Scientist: The target is the type III chaperone ShcF, from the Pseudomonas syringae group: MKNSFDLLVDGLAKDYSMPNLPNKKHDNEVYCFTFQSGLEVKIYQDDCRWVHFAATIGKLQDASNDTLSHALQLNNFSLGKPFFTFGMNEEKVGVLHTRIPLIEMNAVEMRKVFEDLLDVAGGIKATFKLS

The starting binder is this nanobody, numbered sequentially along its chain: QVQLVESGGGLVQAGGSLRLSCAASRRTDDLWYMAWFRQAPGKEREFVAKIMLPIDRTTYGDSVKGRFTISRDKGKNTVYLQMDSLKPEDTAVYYCAASEGSLYPNSPEGYDYWGQGTQVTVSS

Modelled complex:
């Protein structure tokens, strides 16, 4: 049975006519949107009722010191609204992330956050030539 | 490489309308933005409108918001700019631009591919 978070994600997926509706993977409620560029956006809620948006952009495994410094400098500016952070996971993949309390989330805000994330993520992916 | 060709420019009376077209030479599946900029004589290129192609999100410059509409025909690899309620201040060469992505998508330096431009003249 779908909860209010599931209904918000379902509405988002319908709005963009995505080729694959995001799967609810087991009990962790992670939804994944995949784009032709290789960009993946994951949407999930945590145990504290925060909604997370995370874009996995590409590998930083062999990035130069200059590239890593520039990537860190992106966090010194607002990357959009809401505040996004750009970082690197344990597999050295670049991740653009934000979280918002579920209580503040509605269909309009969900779409806005998703669109803003894509705008910034596409820019980062192209600028740093990540794959 | 993508080549962009604008069309639809011309002379129009104030208050009138024009529709510009920008045809891309190939499929735009790997492009992230397509945009319109304009340049009046003696001025720098000004952002007019863009569309973020994966989700068709549109953004407009303040001076044209509410009067201009950007759209696209994915089947024809073509982006349009519908210009309504035209003013003499809209007189400029209009340029189509495209990018595979940019941190500065409202600035000319954010775009890798440019058309040759089409003249729009709005008379009083």
């Amino acid at each position: 049975m779908k909860n209010s978070f599931d209904l918000l994600v379902d509405g988002l997926a319908k709005d963009y006519s995505m080729p694959n509706l995001p799967n609810k993977k087991h009990d962790n409620e992670v939804y994944c949107f995949t784009f032709q560029s290789g960009l993946e956006v994951k949407i999930y809620q945590d145990d504290c009722r925060w909604v997370h948006f995370a874009a996995t952009i590409g590998k930083l495994q062999d990035a130069s010191n200059d590239t890593l410094s520039h990537a860190l400098q992106l966090n010194n500016f607002s990357l959009g609204k809401p505040f996004f952070t750009f970082g690197m996971n344990e597999e050295k993949v670049g991740v653009l992330h934000t979280r918002i309390p579920l209580i503040e989330m509605n269909a309009v805000e969900m779409r806005k956050v998703f669109e803003d994330l894509l705008d910034v993520a596409g820019g980062i992916k192209a600028t740093f030539k990540l794959s | 490489q993508v080549q962009l060709v604008e069309s639809g420019g011309g002379l129009v009376q104030a208050g009138g309308s024009l529709r510009l077209s920008c045809a891309a030479s190939r499929r735009t599946d790997d492009l992230w933005y397509m945009a319109w900029f304009r340049q009046a004589p003696g001025k720098e290129r000004e952002f007019v409108a863009k569309i973020m192609l994966p989700i068709d999100r549109t953004t407009y410059g303040d001076s044209v918001k509410g009067r201009f509409t950007i759209s696209r025909d994915k089947g024809k690899n073509t982006v349009y700019l519908q210009m309504d309620s035209l003013k003499p201040e809209d007189t400029a060469v209009y340029y189509c631009a495209a990018s595979e992505g940019s941190l500065y998508p409202n600035s000319p330096e954010g775009y890798d591919y440019w058309g040759q431009g089409t003249q729009v003249t709005v008379s009083s």

What is the site like?

Colleague: It is mostly helical. The target's stretch from Phe114 to Thr127 includes acidic Glu115 and Asp119, hydrophobic Leu118, and Gly122 and Gly123, which leave backbone accessible. Tyr16, Phe35 and Leu39 lie nearby. All structures and binding changes here are computed, not measured. Each step mutates the incumbent, the best binder so far.

Scientist: Is there any binding benefit from methionine 52 to leucine and leucine 53 to alanine in CDR2, with serine 102 to phenylalanine in CDR3?

Colleague: None, they are a predicted liability. Neither the starting binder nor this variant has a reliable placement on the target, so contacts cannot explain the loss.

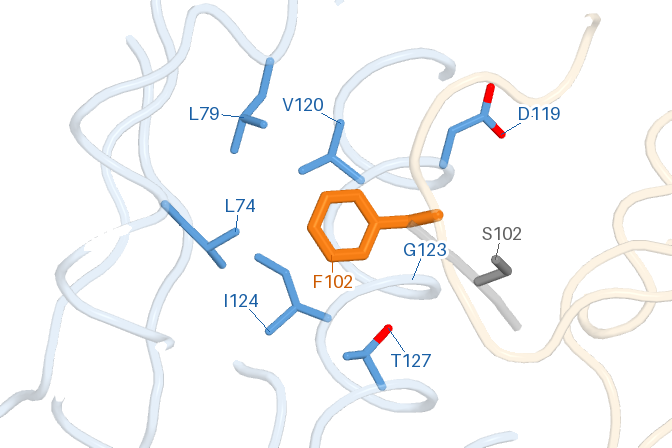
Serine 102 to phenylalanine is shown with target Asp119, Gly123 and Ile124, the old side chain gray, the new one orange and target residues blue. The close-ups each come from a single predicted structure, whose polar contacts are dashed; the text goes by what most predictions agree on, which may be fewer bonds.

Scientist: Is the binder worse than the incumbent after serine 102 to proline alone?

Colleague: Yes, it is predicted to bind worse. Proline restricts the backbone and removes its amide hydrogen, which might not suit this loop, but with both placements uncertain that is a guess.

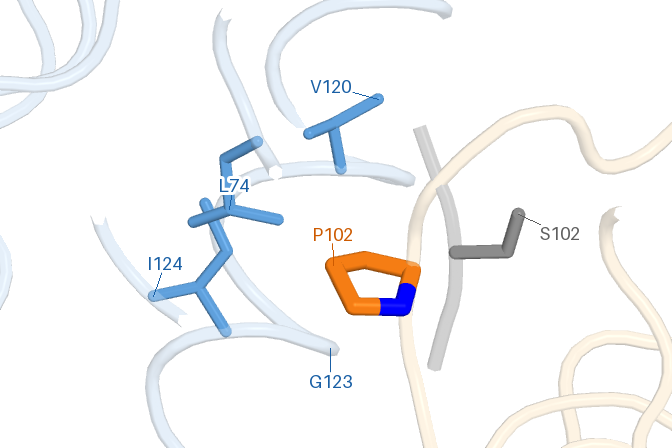
Serine 102 to proline is shown with target Val120, Gly123 and Ile124, the old binder laid onto the new pose.

Scientist: Should I prioritize aspartate 29 to asparagine in CDR1, with serine 102 to glutamine?

Colleague: No, deprioritize it; predicted binding falls. One mutation removes a negative charge and the other lengthens a polar side chain, but neither has dependable contacts to interpret.

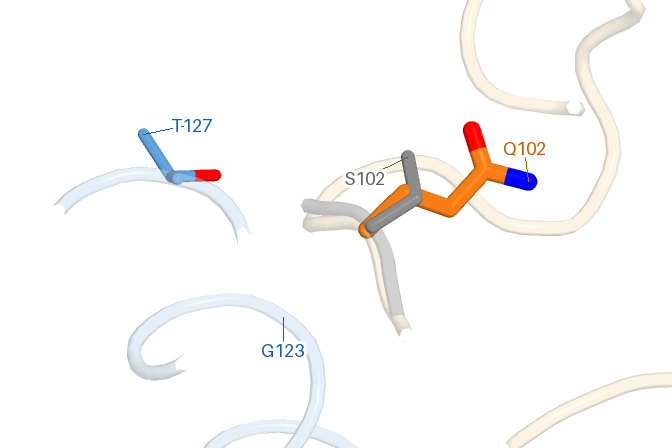
Serine 102 to glutamine is shown with target Gly123 and Thr127.

Scientist: Is a variant with isoleucine 55 to valine and arginine 57 to asparagine in CDR2, plus serine 102 to glycine, a poorer binder?

Colleague: Yes, a poorer one in the prediction. All three side chains shrink and a positive charge goes. The binder still has no settled position, so the cause stays open.

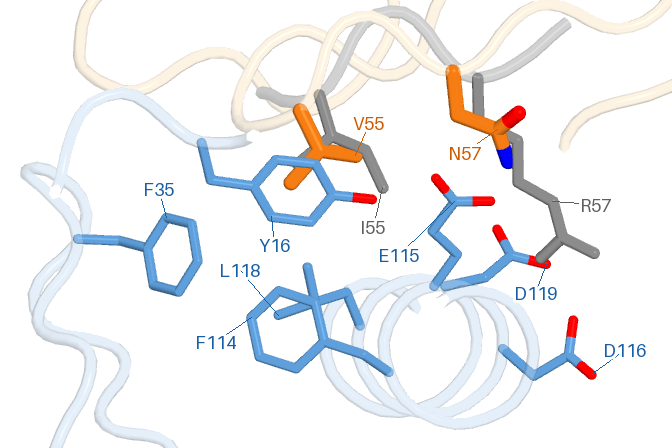
Isoleucine 55 to valine and arginine 57 to asparagine are shown with target Tyr16, Phe35, Glu115 and Asp119.

Scientist: Does anything come of tyrosine 33 to alanine in CDR1, with serine 102 to glycine?

Colleague: No benefit; the pair is a modelled liability. It removes an aromatic ring and probably loosens CDR3, though there is no trustworthy interface to show whether either matters.

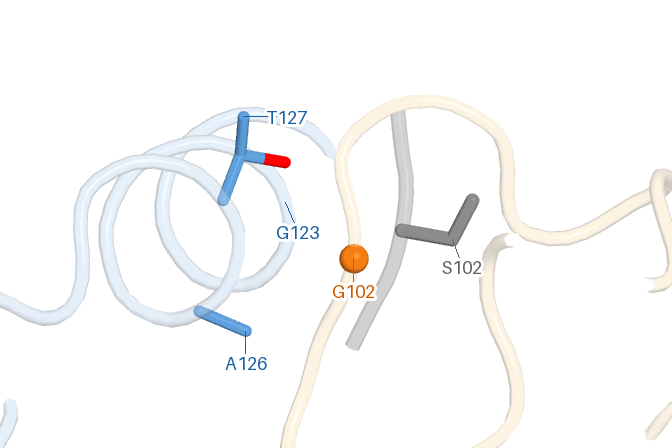
Serine 102 to glycine is shown with target Gly123, Ala126 and Thr127.

Scientist: Is binding worse after tyrosine 33 to histidine, arginine 57 to glutamate and, in CDR3, leucine 103 to isoleucine?

Colleague: Yes, it is expected to be worse. Glutamate could be unwelcome near an acidic helix, but the docking remains uncertain and the mutations cannot be separated. The starting binder is still the incumbent.

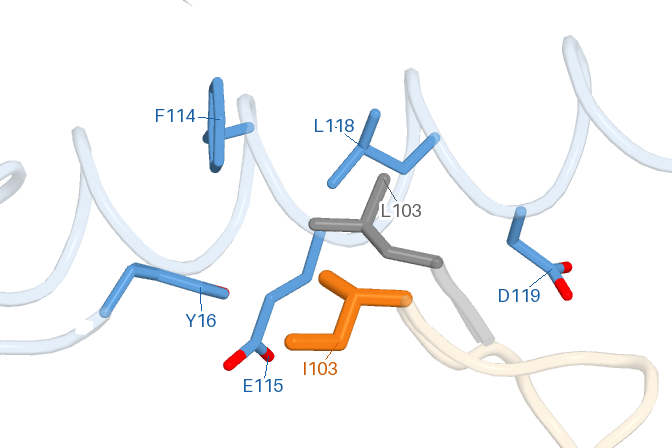
Leucine 103 to isoleucine is shown with target Phe114, Glu115 and Leu118, the old binder laid onto the new pose.

Scientist: Does arginine 57 to lysine deserve priority?

Colleague: Yes, prioritize it; predicted binding rises, and it becomes the incumbent. The binder now has a well-defined placement, with its Lys57 lying against target Glu115 and forming salt bridges to both Glu115 and Asp119. Arginine is positive too, so charge alone is not the explanation. Lysine's compact charged tip may fit these two acids better than arginine's broad, flat one.

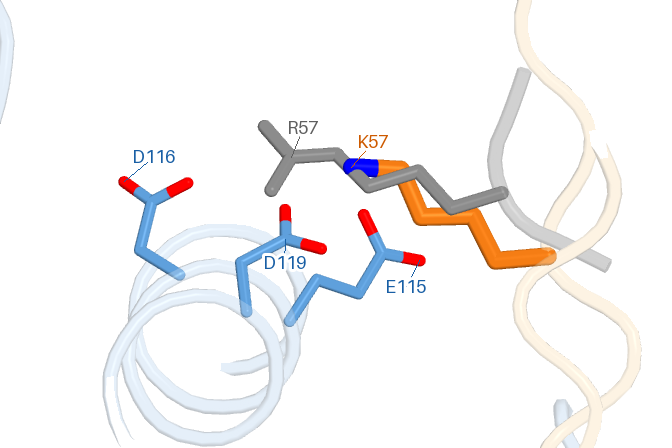
Arginine 57 to lysine is shown with target Glu115, Asp116 and Asp119.

Scientist: Do proline 54 to arginine in CDR2 and glycine 101 to aspartate in CDR3 make a poorer binder than this incumbent?

Colleague: Yes, a far poorer one by prediction, with no reliable placement left. In the incumbent, Pro54 rests on target Phe35, and Gly101 grazes target Gly122, Gly123 and Ala126. Putting a charge at a nonpolar contact could hurt, as could adding a side chain so near the helix.

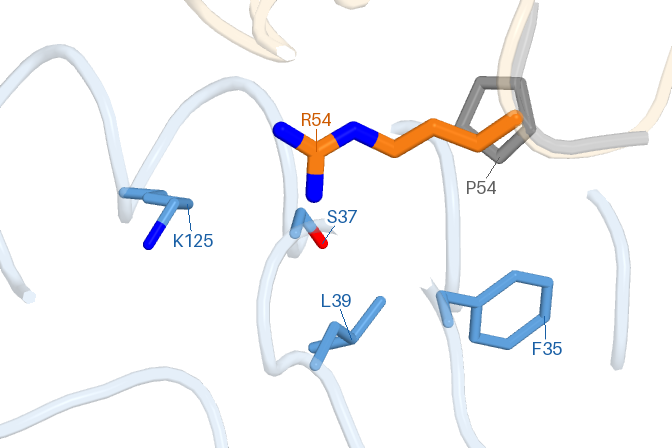
Proline 54 to arginine is shown with target Phe35, Ser37 and Leu39, the variant laid onto the earlier design's pose.

Scientist: Is there any benefit from serine 99 to alanine with glutamate 100 to proline, both in CDR3?

Colleague: Yes, a predicted benefit, and both carry forward. The binder's position 99 has no consistent target contact either way. Its Glu100 brushes target Gly122 and Ala126, while Pro100 only brushes Lys125. The new interactions are elsewhere: binder Trp32 packs against target Lys125, and binder Ser102 gains a backbone-to-backbone hydrogen bond with target Gly122. The pair may help by shaping the loop, though neither mutation can take the credit alone.

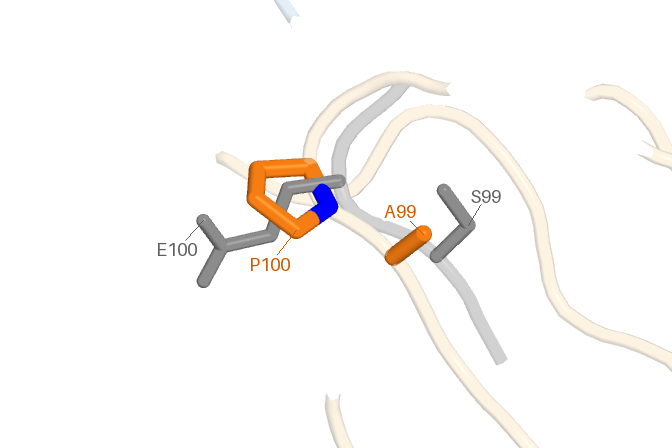
Glutamate 100 to proline and serine 99 to alanine are shown, with no target residue close enough to be drawn.

Scientist: Is the binder worse after tyrosine 33 to phenylalanine and serine 102 to tyrosine?

Colleague: Yes, it is predicted to bind far worse, and its position becomes uncertain. The incumbent's Tyr33 hydrogen-bonds to target Asp119, and phenylalanine lacks the hydroxyl for that. Its Ser102 bonds through the backbone, which tyrosine could also do in principle, but a large ring may disturb the close approach to target Gly122. Either mutation could be responsible.

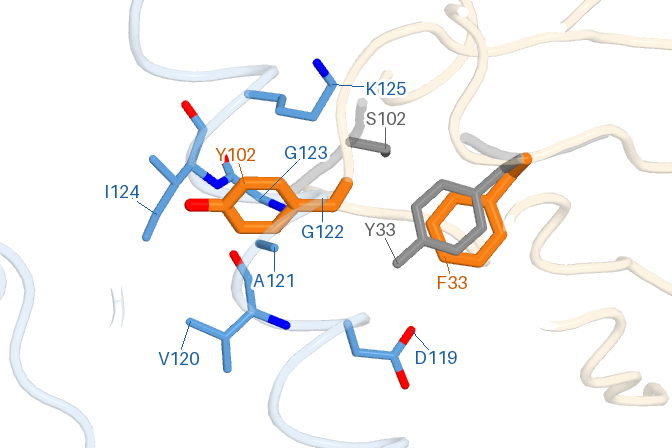
Serine 102 to tyrosine and tyrosine 33 to phenylalanine are shown with target Asp119, Gly122 and Gly123, the variant laid onto the earlier design's pose.

Scientist: Should I prioritize tyrosine 33 to glycine, lysine 57 to glutamate and glycine 101 to lysine?

Colleague: No, computed binding falls sharply and the defined interface disappears. Glycine cannot make Tyr33's hydrogen bond to target Asp119. Glutamate puts a like charge where Lys57 pairs with target Glu115, so repulsion is plausible. Lysine adds bulk where Gly101 skims target Gly122, Lys125 and Ala126. I cannot apportion the loss.

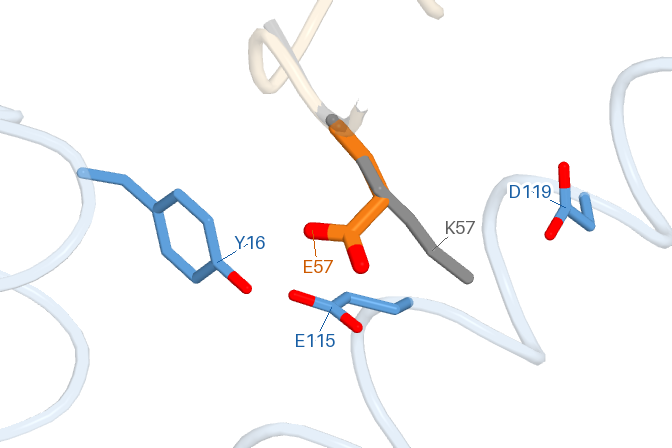
Lysine 57 to glutamate is shown with target Tyr16, Glu115 and Asp119, the variant laid onto the earlier design's pose.

Scientist: Is the variant with tyrosine 33 to aspartate, glycine 101 to serine and leucine 103 to threonine a poorer binder?

Colleague: Yes, far poorer in the model, and it cannot be placed with confidence. Aspartate replaces the hydrogen-bond donor to target Asp119 with another acid. Serine adds a side chain where the binder's Gly101 skims the helix, and threonine offers less nonpolar surface than its Leu103, which sits against target Gly123. Any of these might contribute.

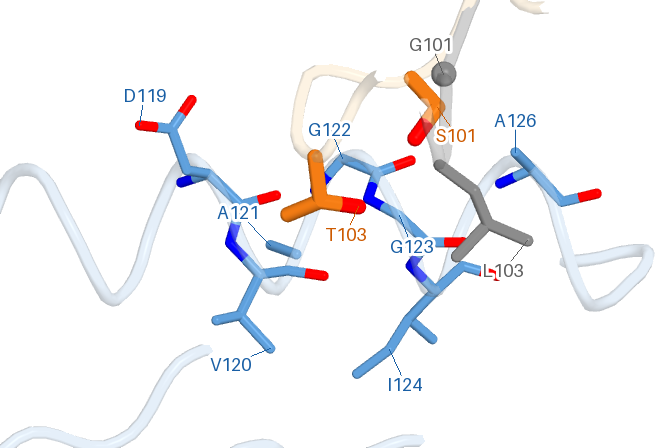
Leucine 103 to threonine and glycine 101 to serine are shown with target Gly122, Gly123 and Ala126, the variant laid onto the earlier design's pose.

Scientist: Does methionine 52 to arginine, by itself, bring any benefit?

Colleague: None. It is a large predicted liability and leaves the docking unresolved. The incumbent's Met52 nestles against target Leu118 and Asp119. Arginine might look like a partner for that aspartate, but the position seems to need methionine's uncharged, pliable fit. The earlier variant with leucine there also lost, though it carried other mutations.

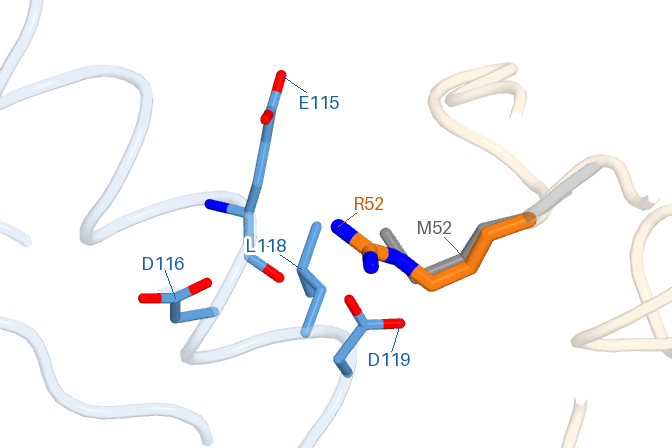
Methionine 52 to arginine is shown with target Glu115, Leu118 and Asp119, the variant laid onto the earlier design's pose.

Scientist: Is the binder worse after aspartate 29 to glycine, proline 54 to leucine and leucine 103 to lysine?

Colleague: No, it is predicted to bind better, and all three join the incumbent. The binder's Asp29 packs against target Gln36, whereas Gly29 only grazes Gln36 and Ser37. Leu54 keeps proline's nonpolar contact with target Phe35. Lys103 trades leucine's packing on target Gly123 for light touches on Gly123, Ala126 and Thr127.

Elsewhere, binder Trp32 loses its packing against target Leu118, while binder Ser102 adds a backbone hydrogen bond to target Gly123. That bond might outweigh the lost packing, but no single mutation explains the gain.

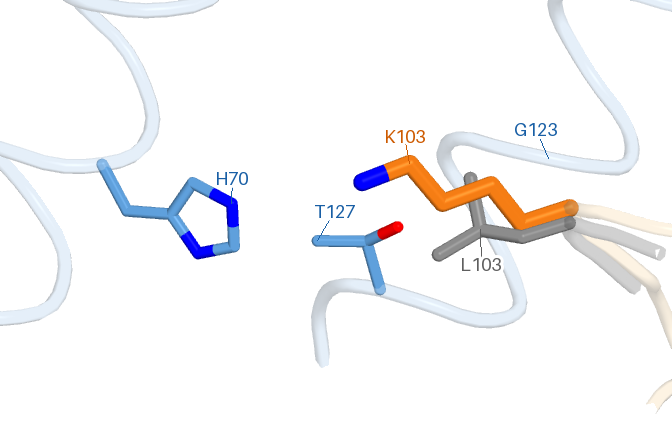
Leucine 103 to lysine is shown with target His70, Gly123 and Thr127.

Scientist: Would you prioritize leucine 54 to arginine, isoleucine 55 to valine and glycine 101 to tyrosine?

Colleague: No, expected binding falls a long way, and no dependable placement remains. Arginine again replaces a nonpolar partner of target Phe35. Valine shortens the binder's Ile55, which packs against target Tyr16, Phe35 and Leu118. Tyrosine may crowd the spot where Gly101 skims target Gly122 and Ala126. All three explanations are plausible, and none is isolated.

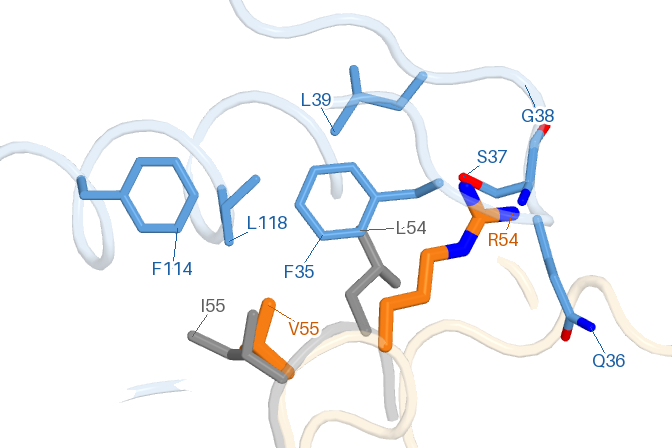
Isoleucine 55 to valine and leucine 54 to arginine are shown with target Phe35, Leu39 and Leu118, the variant laid onto the earlier design's pose.

Scientist: Which design comes out best overall?

Colleague: The one carrying Gly29, Leu54, Lys57, Ala99, Pro100 and Lys103. It has a confidently modelled interface and is predicted to bind far better than the start: QVQLVESGGGLVQAGGSLRLSCAASRRTGDLWYMAWFRQAPGKEREFVAKIMLLIDKTTYGDSVKGRFTISRDKGKNTVYLQMDSLKPEDTAVYYCAAAPGSKYPNSPEGYDYWGQGTQVTVSS

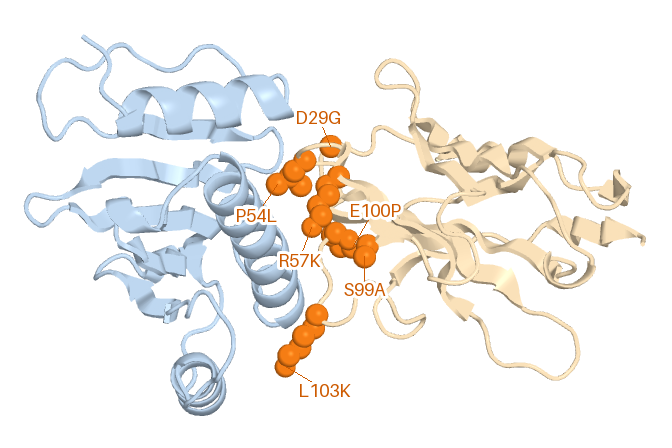
The whole final complex is shown with the target pale blue, the binder pale orange and the side chains that differ from the start as orange spheres.

Scientist: So what does this target want from a binder?

Colleague: The predictions favor polar partners for its acids, beside nonpolar packing. Binder Lys57 pairs with target Glu115 and Asp119, and binder Tyr33 hydrogen-bonds to Asp119. Binder Met52, Leu54 and Ile55 together cover target Tyr16, Phe35 and Leu118. Binder Trp32, never mutated here, lies against target Leu39, Ala121, Gly122 and Lys125 and hydrogen-bonds to the backbone of Leu118. In CDR3, small residues seem to suit the target's Gly122 and Gly123, with Gly101 skimming the helix and Ser102 bonding backbone to backbone.

On the binder, the predictions favor lysine over arginine at 57 and argue against arginine at 52, each supported by a single mutation. They also disfavor an acid at 57, arginine at 54, shortening Ile55, and replacing Tyr33, Gly101 or Ser102, though that evidence comes mostly from combined mutations.